The target was the antibiotic acetyltransferase of Nibribacter ruber.

Target sequence: MAGEDPDIFSKGDIVIGNDVWIGAHSIVLSGVTIGNGAIIGANSVVTKDLPPYSIAVGTPAKVIKYRFEPEIIEKLQQIQWWNWDKDKFNKNRQLFQGKLTTDKLDTLV

Starting nanobody, numbered sequentially along the chain: QVQLQESGGGLVQAGGSLRLSCAASGTISSDSIMGWYRQAPGKEREFVAAIVSDGTANYADSVKGRFTISRDNAKNTVYLQMNSLKPEDTAVYYCAVFNIDFEQRKMYDYWGQGTQVTVSS

Predicted complex (target, then binder):
């Protein structure tokens, strides 16, 4: 019997990382990955992948800033603070207070 | 709290220029993003331009080459120089500030009341 197999149609998944903020009325196209910690301004159209800890705004959205210096972003990706339990979070609350520095990241308990 | 006040709107002939200003009162972080949005009657609000404290900016394609966003960090003020205005630029223009607060792990958005820009043919 000559026939087509059933197809599963997919437009590509949208993958949204941890600690992502998406401004109101924004659109994210299929197949886009939004990295951990990215921030998207209001009324943006995200047509391409966004790197971790990037800030993007516009139609189309363009990365215009990173939240932290590259070394700090790398360390945040390694420690994955979004996976901490309450005890670890409370013991390391100072990480989120004031300026984030490599010294703070190197002294986590 | 941040309060935003736009000024500089008005009526202008096509081909003309206007400069919008938006002064922010209150505390704005050095990491803030300041921007301009616009809404024509019966249309959704749309992005026009945004700028960060180091002067890096993004523009909507429809305004590139005609509009210039700039920022005075000492005055917490953002400007939009609009040249070669077209009737389709007619809209209410809104100033916006996006404050990124890592300590609170939040982004706060603040919006002005808007200023009318009307471009006659």
């Amino acid at each position: 019997m000559a026939g087509e197999d059933p197809d599963i149609f997919s437009k590509g998944d949208i993958v949204i990382g941890n600690d992502v903020w998406i401004g109101a009325h924004s659109i994210v196209l299929s197949g886009v990955t939004i990295g951990n910690g990215a921030i998207i301004g209001a009324n943006s159209v995200v047509t391409k992948d966004l790197p971790p800890y990037s800030i993007a705004v516009g139609t189309p959205a363009k990365v215009i800033k990173y939240r932290f210096e590259p070394e700090i972003i790398e360390k945040l990706q390694q420690i994955q603070w979004w996976n901490w339990d309450k005890d670890k979070f409370n013991k390391n609350r100072q990480l989120f207070q004031g300026k984030l520095t490599t010294d703070k990241l190197d002294t986590l308990v | 709290q941040v309060q935003l006040q736009e000024s500089g709107g008005g009526l202008v002939q096509a081909g003309g220029s206007l400069r919008l200003s938006c002064a922010a009162s209150g505390t704005i972080s050095s990491d803030s993003i300041m921007g301009w949005y616009r809404q024509a009657p019966g249309k959704e609000r749309e992005f026009v331009a945004a700028i960060v404290s180091d002067g890096t900016a993004n523009y909507a394609d429809s305004v590139k080459g005609r509009f210039t966003i700039s920022r005075d960090n000492a005055k917490n003020t953002v400007y939009l120089q609009m040249n070669s205005l077209k009737p389709e630029d007619t809209a209410v223009y809104y100033c916006a500030v996006f404050n990124i607060d890592f300590e609170q792990r939040k982004m706060y958005d603040y919006w002005g009341q808007g200023t009318q820009v009307t471009v006659s043919s």

Nothing was measured at the bench, and all structures and binding outcomes below were computed.

With M107I in place, the binder was predicted to bind the target far more weakly. The original methionine, in CDR3, had rested against target I39, but the variant could not be placed reliably on the target. Both side chains are hydrophobic, and the contacts did not explain so large a loss. The starting sequence remained the working design.

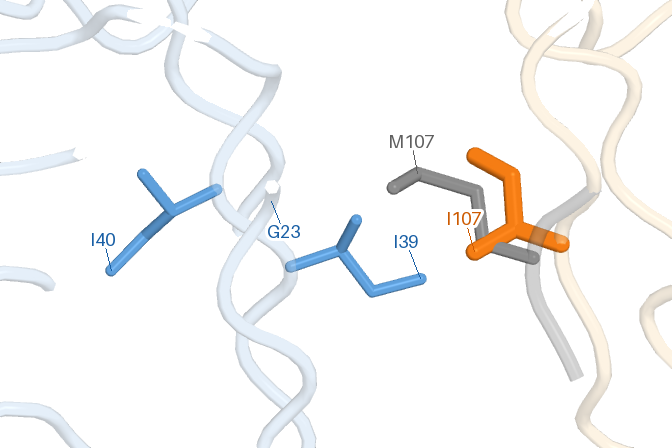
M107I on the earlier design's pose near target G23, I39 and I40, with the old side chain gray, the new one orange and target residues blue. In every panel, a dashed line is a polar contact in that particular model; the description keeps to bonds found in a majority of the models.

Under I33T/N58D/F102K, the modelled interaction was strongly disfavoured. In the binder, I33 of CDR1 had lain against target I55, N58 of CDR2 had hydrogen-bonded to the backbone of target V57, and F102 of CDR3 had met target F68, F96 and L100. No dependable binding mode remained. Aspartate cannot donate a hydrogen bond as asparagine can, and the other replacements put polar groups against greasy surfaces, so any of them could have contributed.

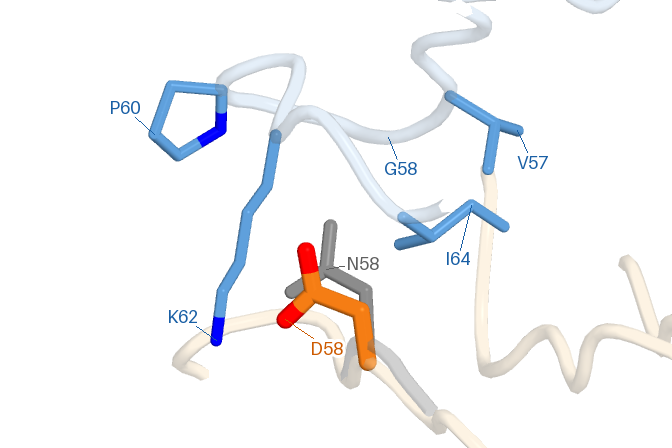
N58D on the earlier design's pose, beside target V57, K62 and I64.

Predicted binding after T56Y deteriorated sharply. The threonine, in CDR2, had contacted I64 on a strand of the target. The much larger tyrosine may have been hard to accommodate there, although the variant's position was too uncertain to show a clash.

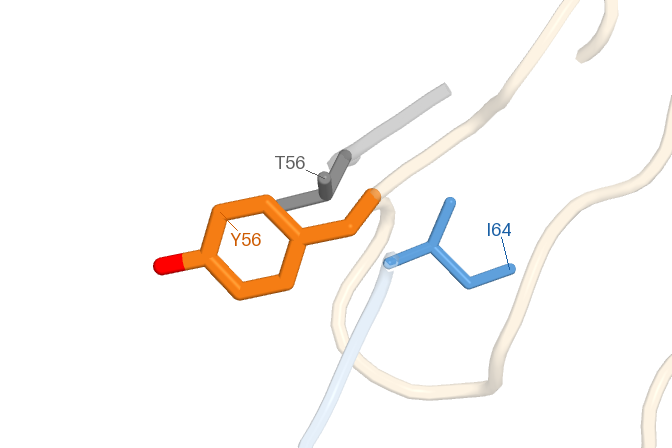
T56Y beside target I64.

The F102N/M107I/D109E variant showed improved predicted binding and became the working design. All three replacements lay in CDR3. N102 gave up the phenylalanine's contacts with target F96 and L100, kept F68, and hydrogen-bonded to target R67 and its backbone. I107 reached target W21 as well as I39, while E109 brushed the surface around target W21 and A42, where aspartate had made no lasting contact. The new hydrogen bonds were a plausible source of the gain, but this variant alone could not apportion credit. Notably, M107I, so damaging by itself, was accommodated in this combination.

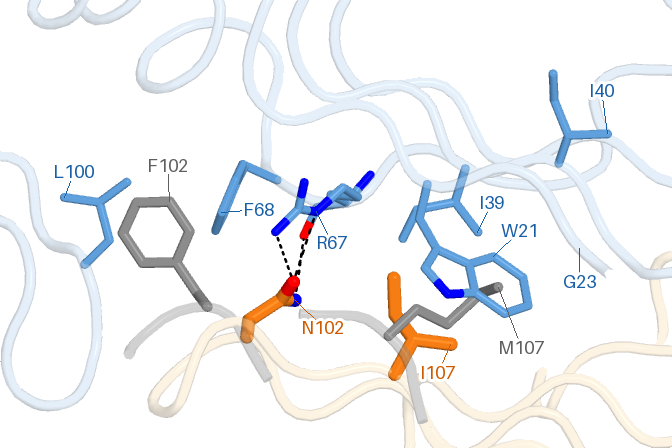
F102N and M107I among target W21, I39, R67, F68 and L100.

S53T/T56F/R105K severely undermined the computed interaction. Binder S53 had only grazed target K65, T56 had contacted target I64, and R105 of CDR3 now lay against target F96. The variant had no trustworthy placement. Two replacements were conservative, whereas the aromatic ring at position 56 recalled T56Y and was the likeliest, though unproven, cause.

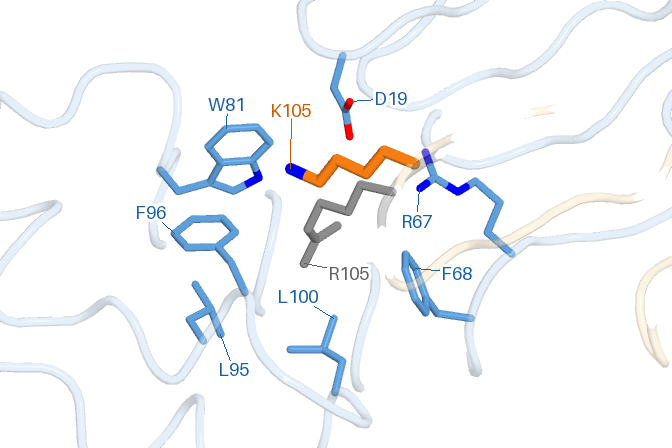
R105K near target D19, W81, L95 and F96.

For S53R/N58F/F98H, the predicted direction of binding was steeply downward. Phenylalanine could not reproduce the side-chain hydrogen bonding of binder N58, which had engaged the backbone of target V57. Arginine at position 53 brought positive charge near target K65, and histidine made CDR3 position 98, which had touched target A42, more polar. Without a credible model of the complex, these possibilities could not be separated.

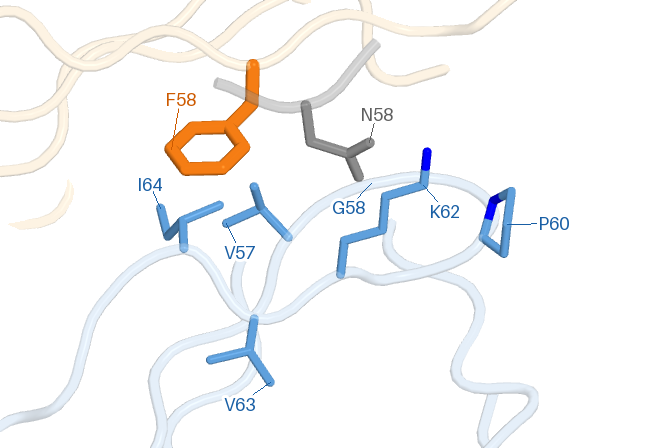
N58F near target V57, G58, K62 and I64.

When R105H was made, the binder was expected to bind about equally well. Histidine lay against target F96 just as arginine had, suggesting that this contact needed neither the length nor the full charge of arginine. The working design kept R105.

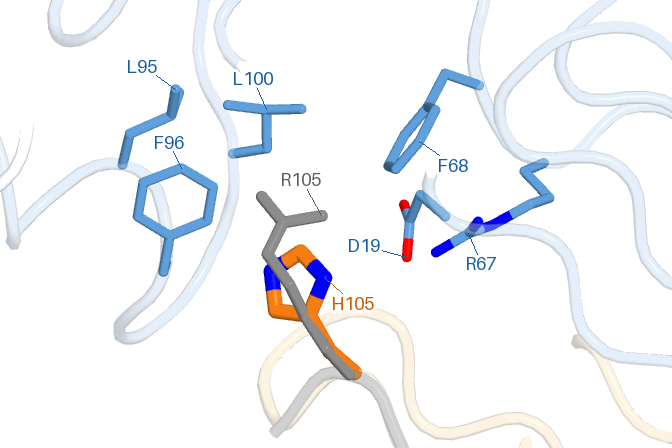
R105H near target R67, F68, L95 and F96.

Under N102F, the predicted interaction was heavily disfavoured. The restored phenylalanine again met target F68, F96 and L100, but the hydrogen bonds to target R67 disappeared, as did one between framework R45 and target N43. This reversion isolated position 102 and indicated that asparagine had mattered to the earlier gain. Despite the hydrophobic neighbours, a small amide able to form hydrogen bonds apparently served better than an aromatic ring.

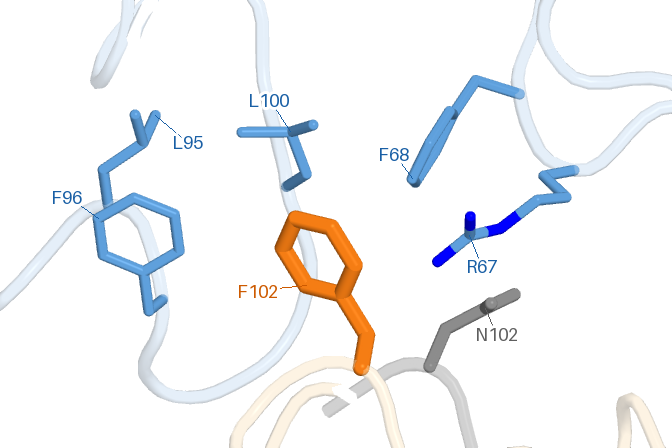
N102F among target R67, F68, F96 and L100.

Modelled binding after F98L improved, and the replacement was carried forward. Phenylalanine had touched target A42, whereas leucine settled against target W21. Binder E109 gained a hydrogen bond to the backbone of target A42, and binder E103 formed a backbone-to-backbone bond with target G98, although framework Y37 lost its packing against target A42. The smaller, still hydrophobic side chain probably let CDR3 fit more comfortably against these target loops.

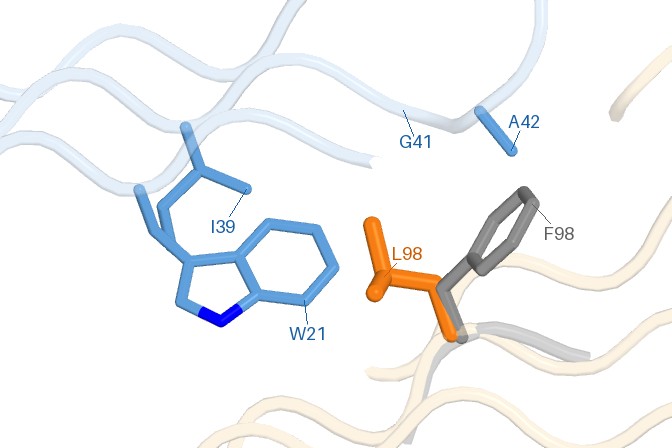
F98L near target W21, I39, G41 and A42.

The T56S/L98Y/N102T variant showed greatly reduced predicted binding and could not be positioned with confidence. Binder T56 had by now only a marginal contact with target I64. The other replacements seemed more consequential: tyrosine returned a ring to the place where leucine met target W21, and threonine may have been unable to reproduce the bonds from asparagine to target R67. Neither was tested alone.

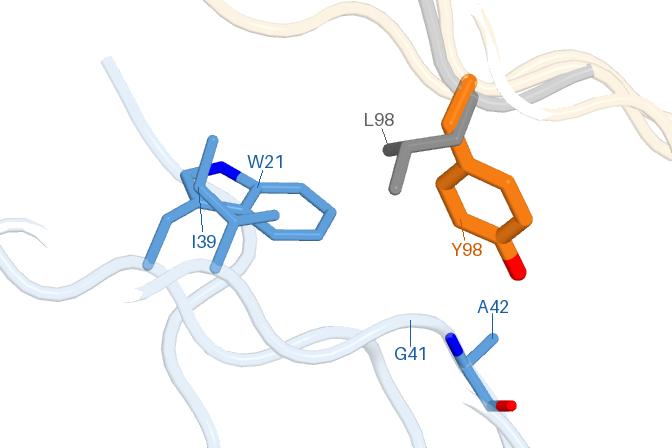
L98Y on the earlier design's pose, near target W21, I39 and A42.

N102F/I107M/E109D weakened the computed interaction. These reversions left F98L as the only difference from the start. F102 again traded hydrogen bonds with target R67 for hydrophobic contacts, and the shorter D109 lost both target W21 and the bond to the A42 backbone. M107 kept the isoleucine's partners, but binder L98 parted from target W21 and binder I100 from target I55. Leucine at position 98 therefore seemed insufficient without the other CDR3 replacements.

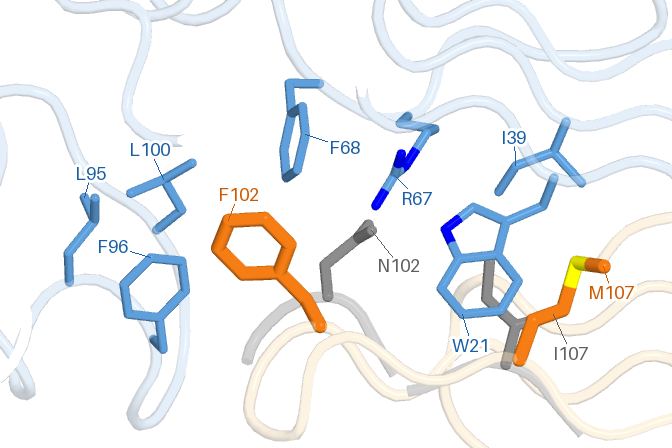
N102F and I107M near target W21, I39, R67 and F96, with the old binder laid onto the new pose.

For I107M alone, predicted binding moved in neither direction. Methionine covered target W21 and I39 as isoleucine had, so either flexible or branched aliphatic chains appeared acceptable in this background, and the preceding loss more likely arose at position 102 or 109. The hydrogen bonds from binder E103 and E109 vanished without a net penalty, perhaps offset by a new one between binder S30 and target K65. The working design retained I107.

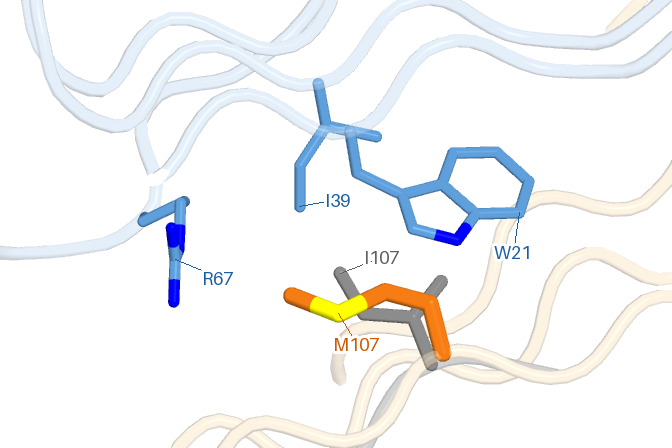
I107M beside target W21, I39 and R67.

With D31Y/I33Q/I107S, the binder was predicted to bind far worse. D31 in CDR1 had formed a salt bridge with target K65, which tyrosine could not keep. Glutamine and serine replaced binder isoleucines that had covered target I55 and target W21 and I39, respectively. No reliable complex emerged, and the loss could have reflected the missing charge pair, the poorer hydrophobic fit, or both.

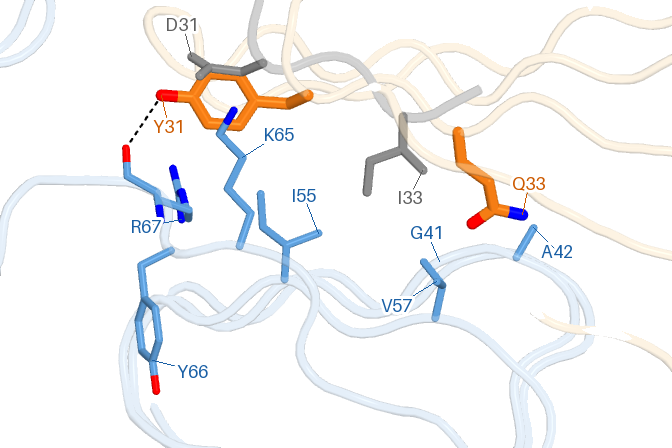
D31Y and I33Q near target I55, V57 and K65.

Under E103G, the modelled interaction was essentially unaffected. The glutamate had lain along target G98 and K99, bonding to G98 through its backbone, whereas glycine only skimmed target F96, Q97 and G98. Since the whole side chain could be removed at little cost, it was probably contributing little. The replacement was not adopted.

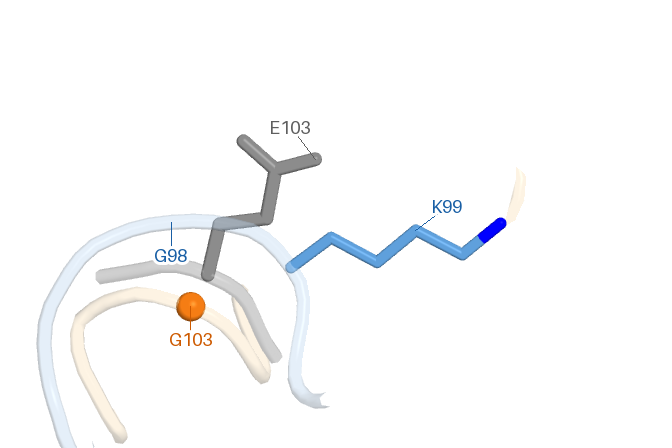
E103G beside target G98 and K99.

Predicted binding after N58E/E103I/Q104G improved, and this variant became the working design. I103 entered a hydrophobic pocket formed by target F68 and L100 and the helical residues L76, W81, L95 and F96. Binder N102 left target R67 and hydrogen-bonded instead to the backbones of target L95 and G98. G104 made only faint contacts, but its flexibility may have permitted this rearrangement. In CDR2, E58 gave up the bond to the target V57 backbone and lay against target V57, K62 and I64. Burial of the isoleucine was the most persuasive explanation, although no replacement was isolated.

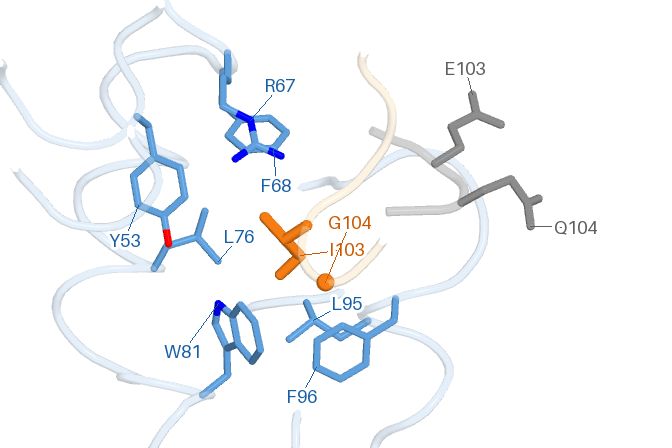
E103I and Q104G near target F68, L76, W81, L95 and F96, with the old binder laid onto the new pose.

The I107F variant showed reduced predicted binding. The ring kept target W21 and I39 and extended to R67, but binder I100 lost its contact with target I39, and binder E58 its contact with target V57. The added bulk may have displaced neighbouring side chains, so that a wider reach did not give a better fit.

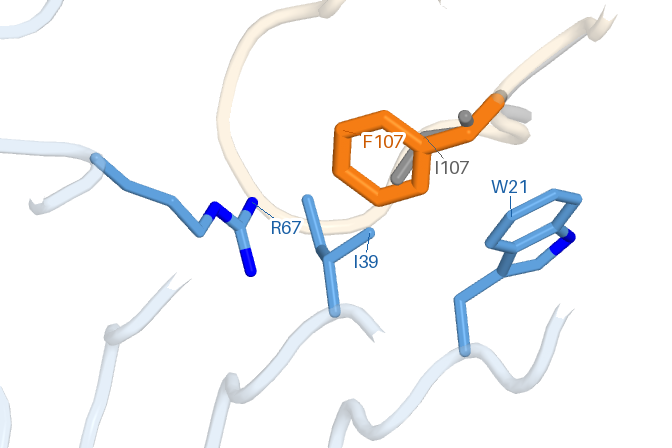
I107F beside target W21, I39 and R67.

T56S/N102L/I103G greatly undermined the predicted interaction. Serine, like threonine before it, scarcely reached target I64. Leucine at position 102 lost the hydrogen bonds to the backbones of target L95 and G98, and glycine at position 103 left the hydrophobic pocket empty. Glycine had been harmless in place of glutamate, but here it removed a well-buried side chain. The loss probably arose at these two CDR3 positions, in unknown proportions.

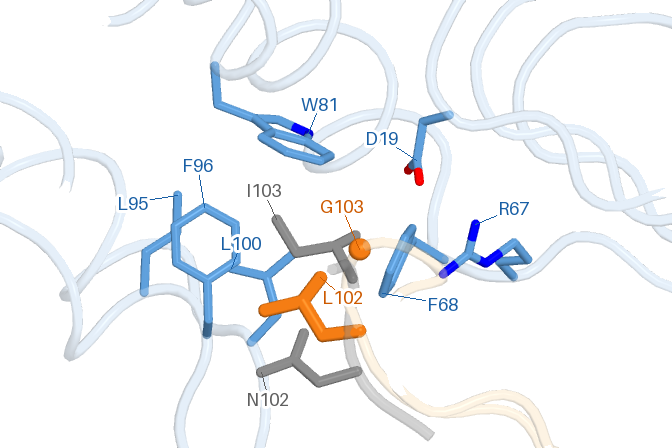
I103G and N102L near target R67, F68, W81, L95 and F96.

The best design overall thus carried N58E/F98L/F102N/E103I/Q104G/M107I/D109E. It was predicted to bind far better than the starting nanobody, with moderate confidence in the modelled interface.

Final sequence: QVQLQESGGGLVQAGGSLRLSCAASGTISSDSIMGWYRQAPGKEREFVAAIVSDGTAEYADSVKGRFTISRDNAKNTVYLQMNSLKPEDTAVYYCAVLNIDNIGRKIYEYWGQGTQVTVSS

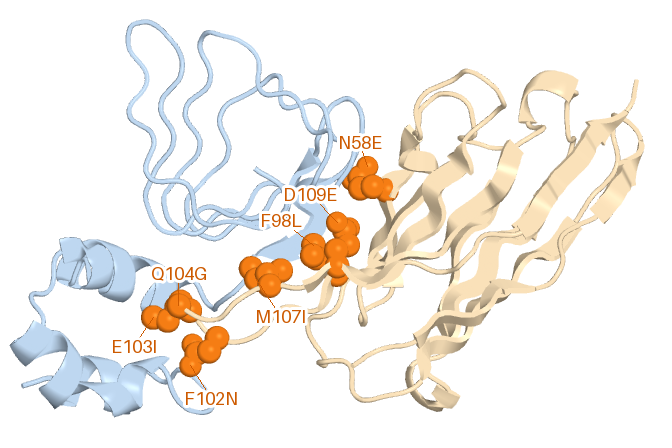
The whole final complex, with the target pale blue, the binder pale orange and side chains that differ from the start as orange spheres.

The predictions favoured a binder whose CDR3 combined a polar anchor with aliphatic packing. At position 102 they preferred asparagine, able to hydrogen-bond to the target backbone, with isoleucine at 103 filling the pocket around target W81 and F96, alongside glycine at 104. Around target W21 and I39 they favoured leucine at 98 and isoleucine or, depending on the background, methionine at 107, accompanied by I100 and E109. Binder position 105 accepted either arginine or histidine when tested.

Outside CDR3, the favoured design kept D31 paired with target K65 and placed I33, F47, V52 and E58 along the target surface from I55 to K65. Framework Y37, R45 and W111 met target A42 and N43. These roles rested on modelled contacts, since none of these positions was varied alone. The predictions argued against aromatic rings at binder positions 56, 98, 102 and 107 and, less certainly, against removing the charge at 31 or the hydrophobic side chains at 33, 103 and 107.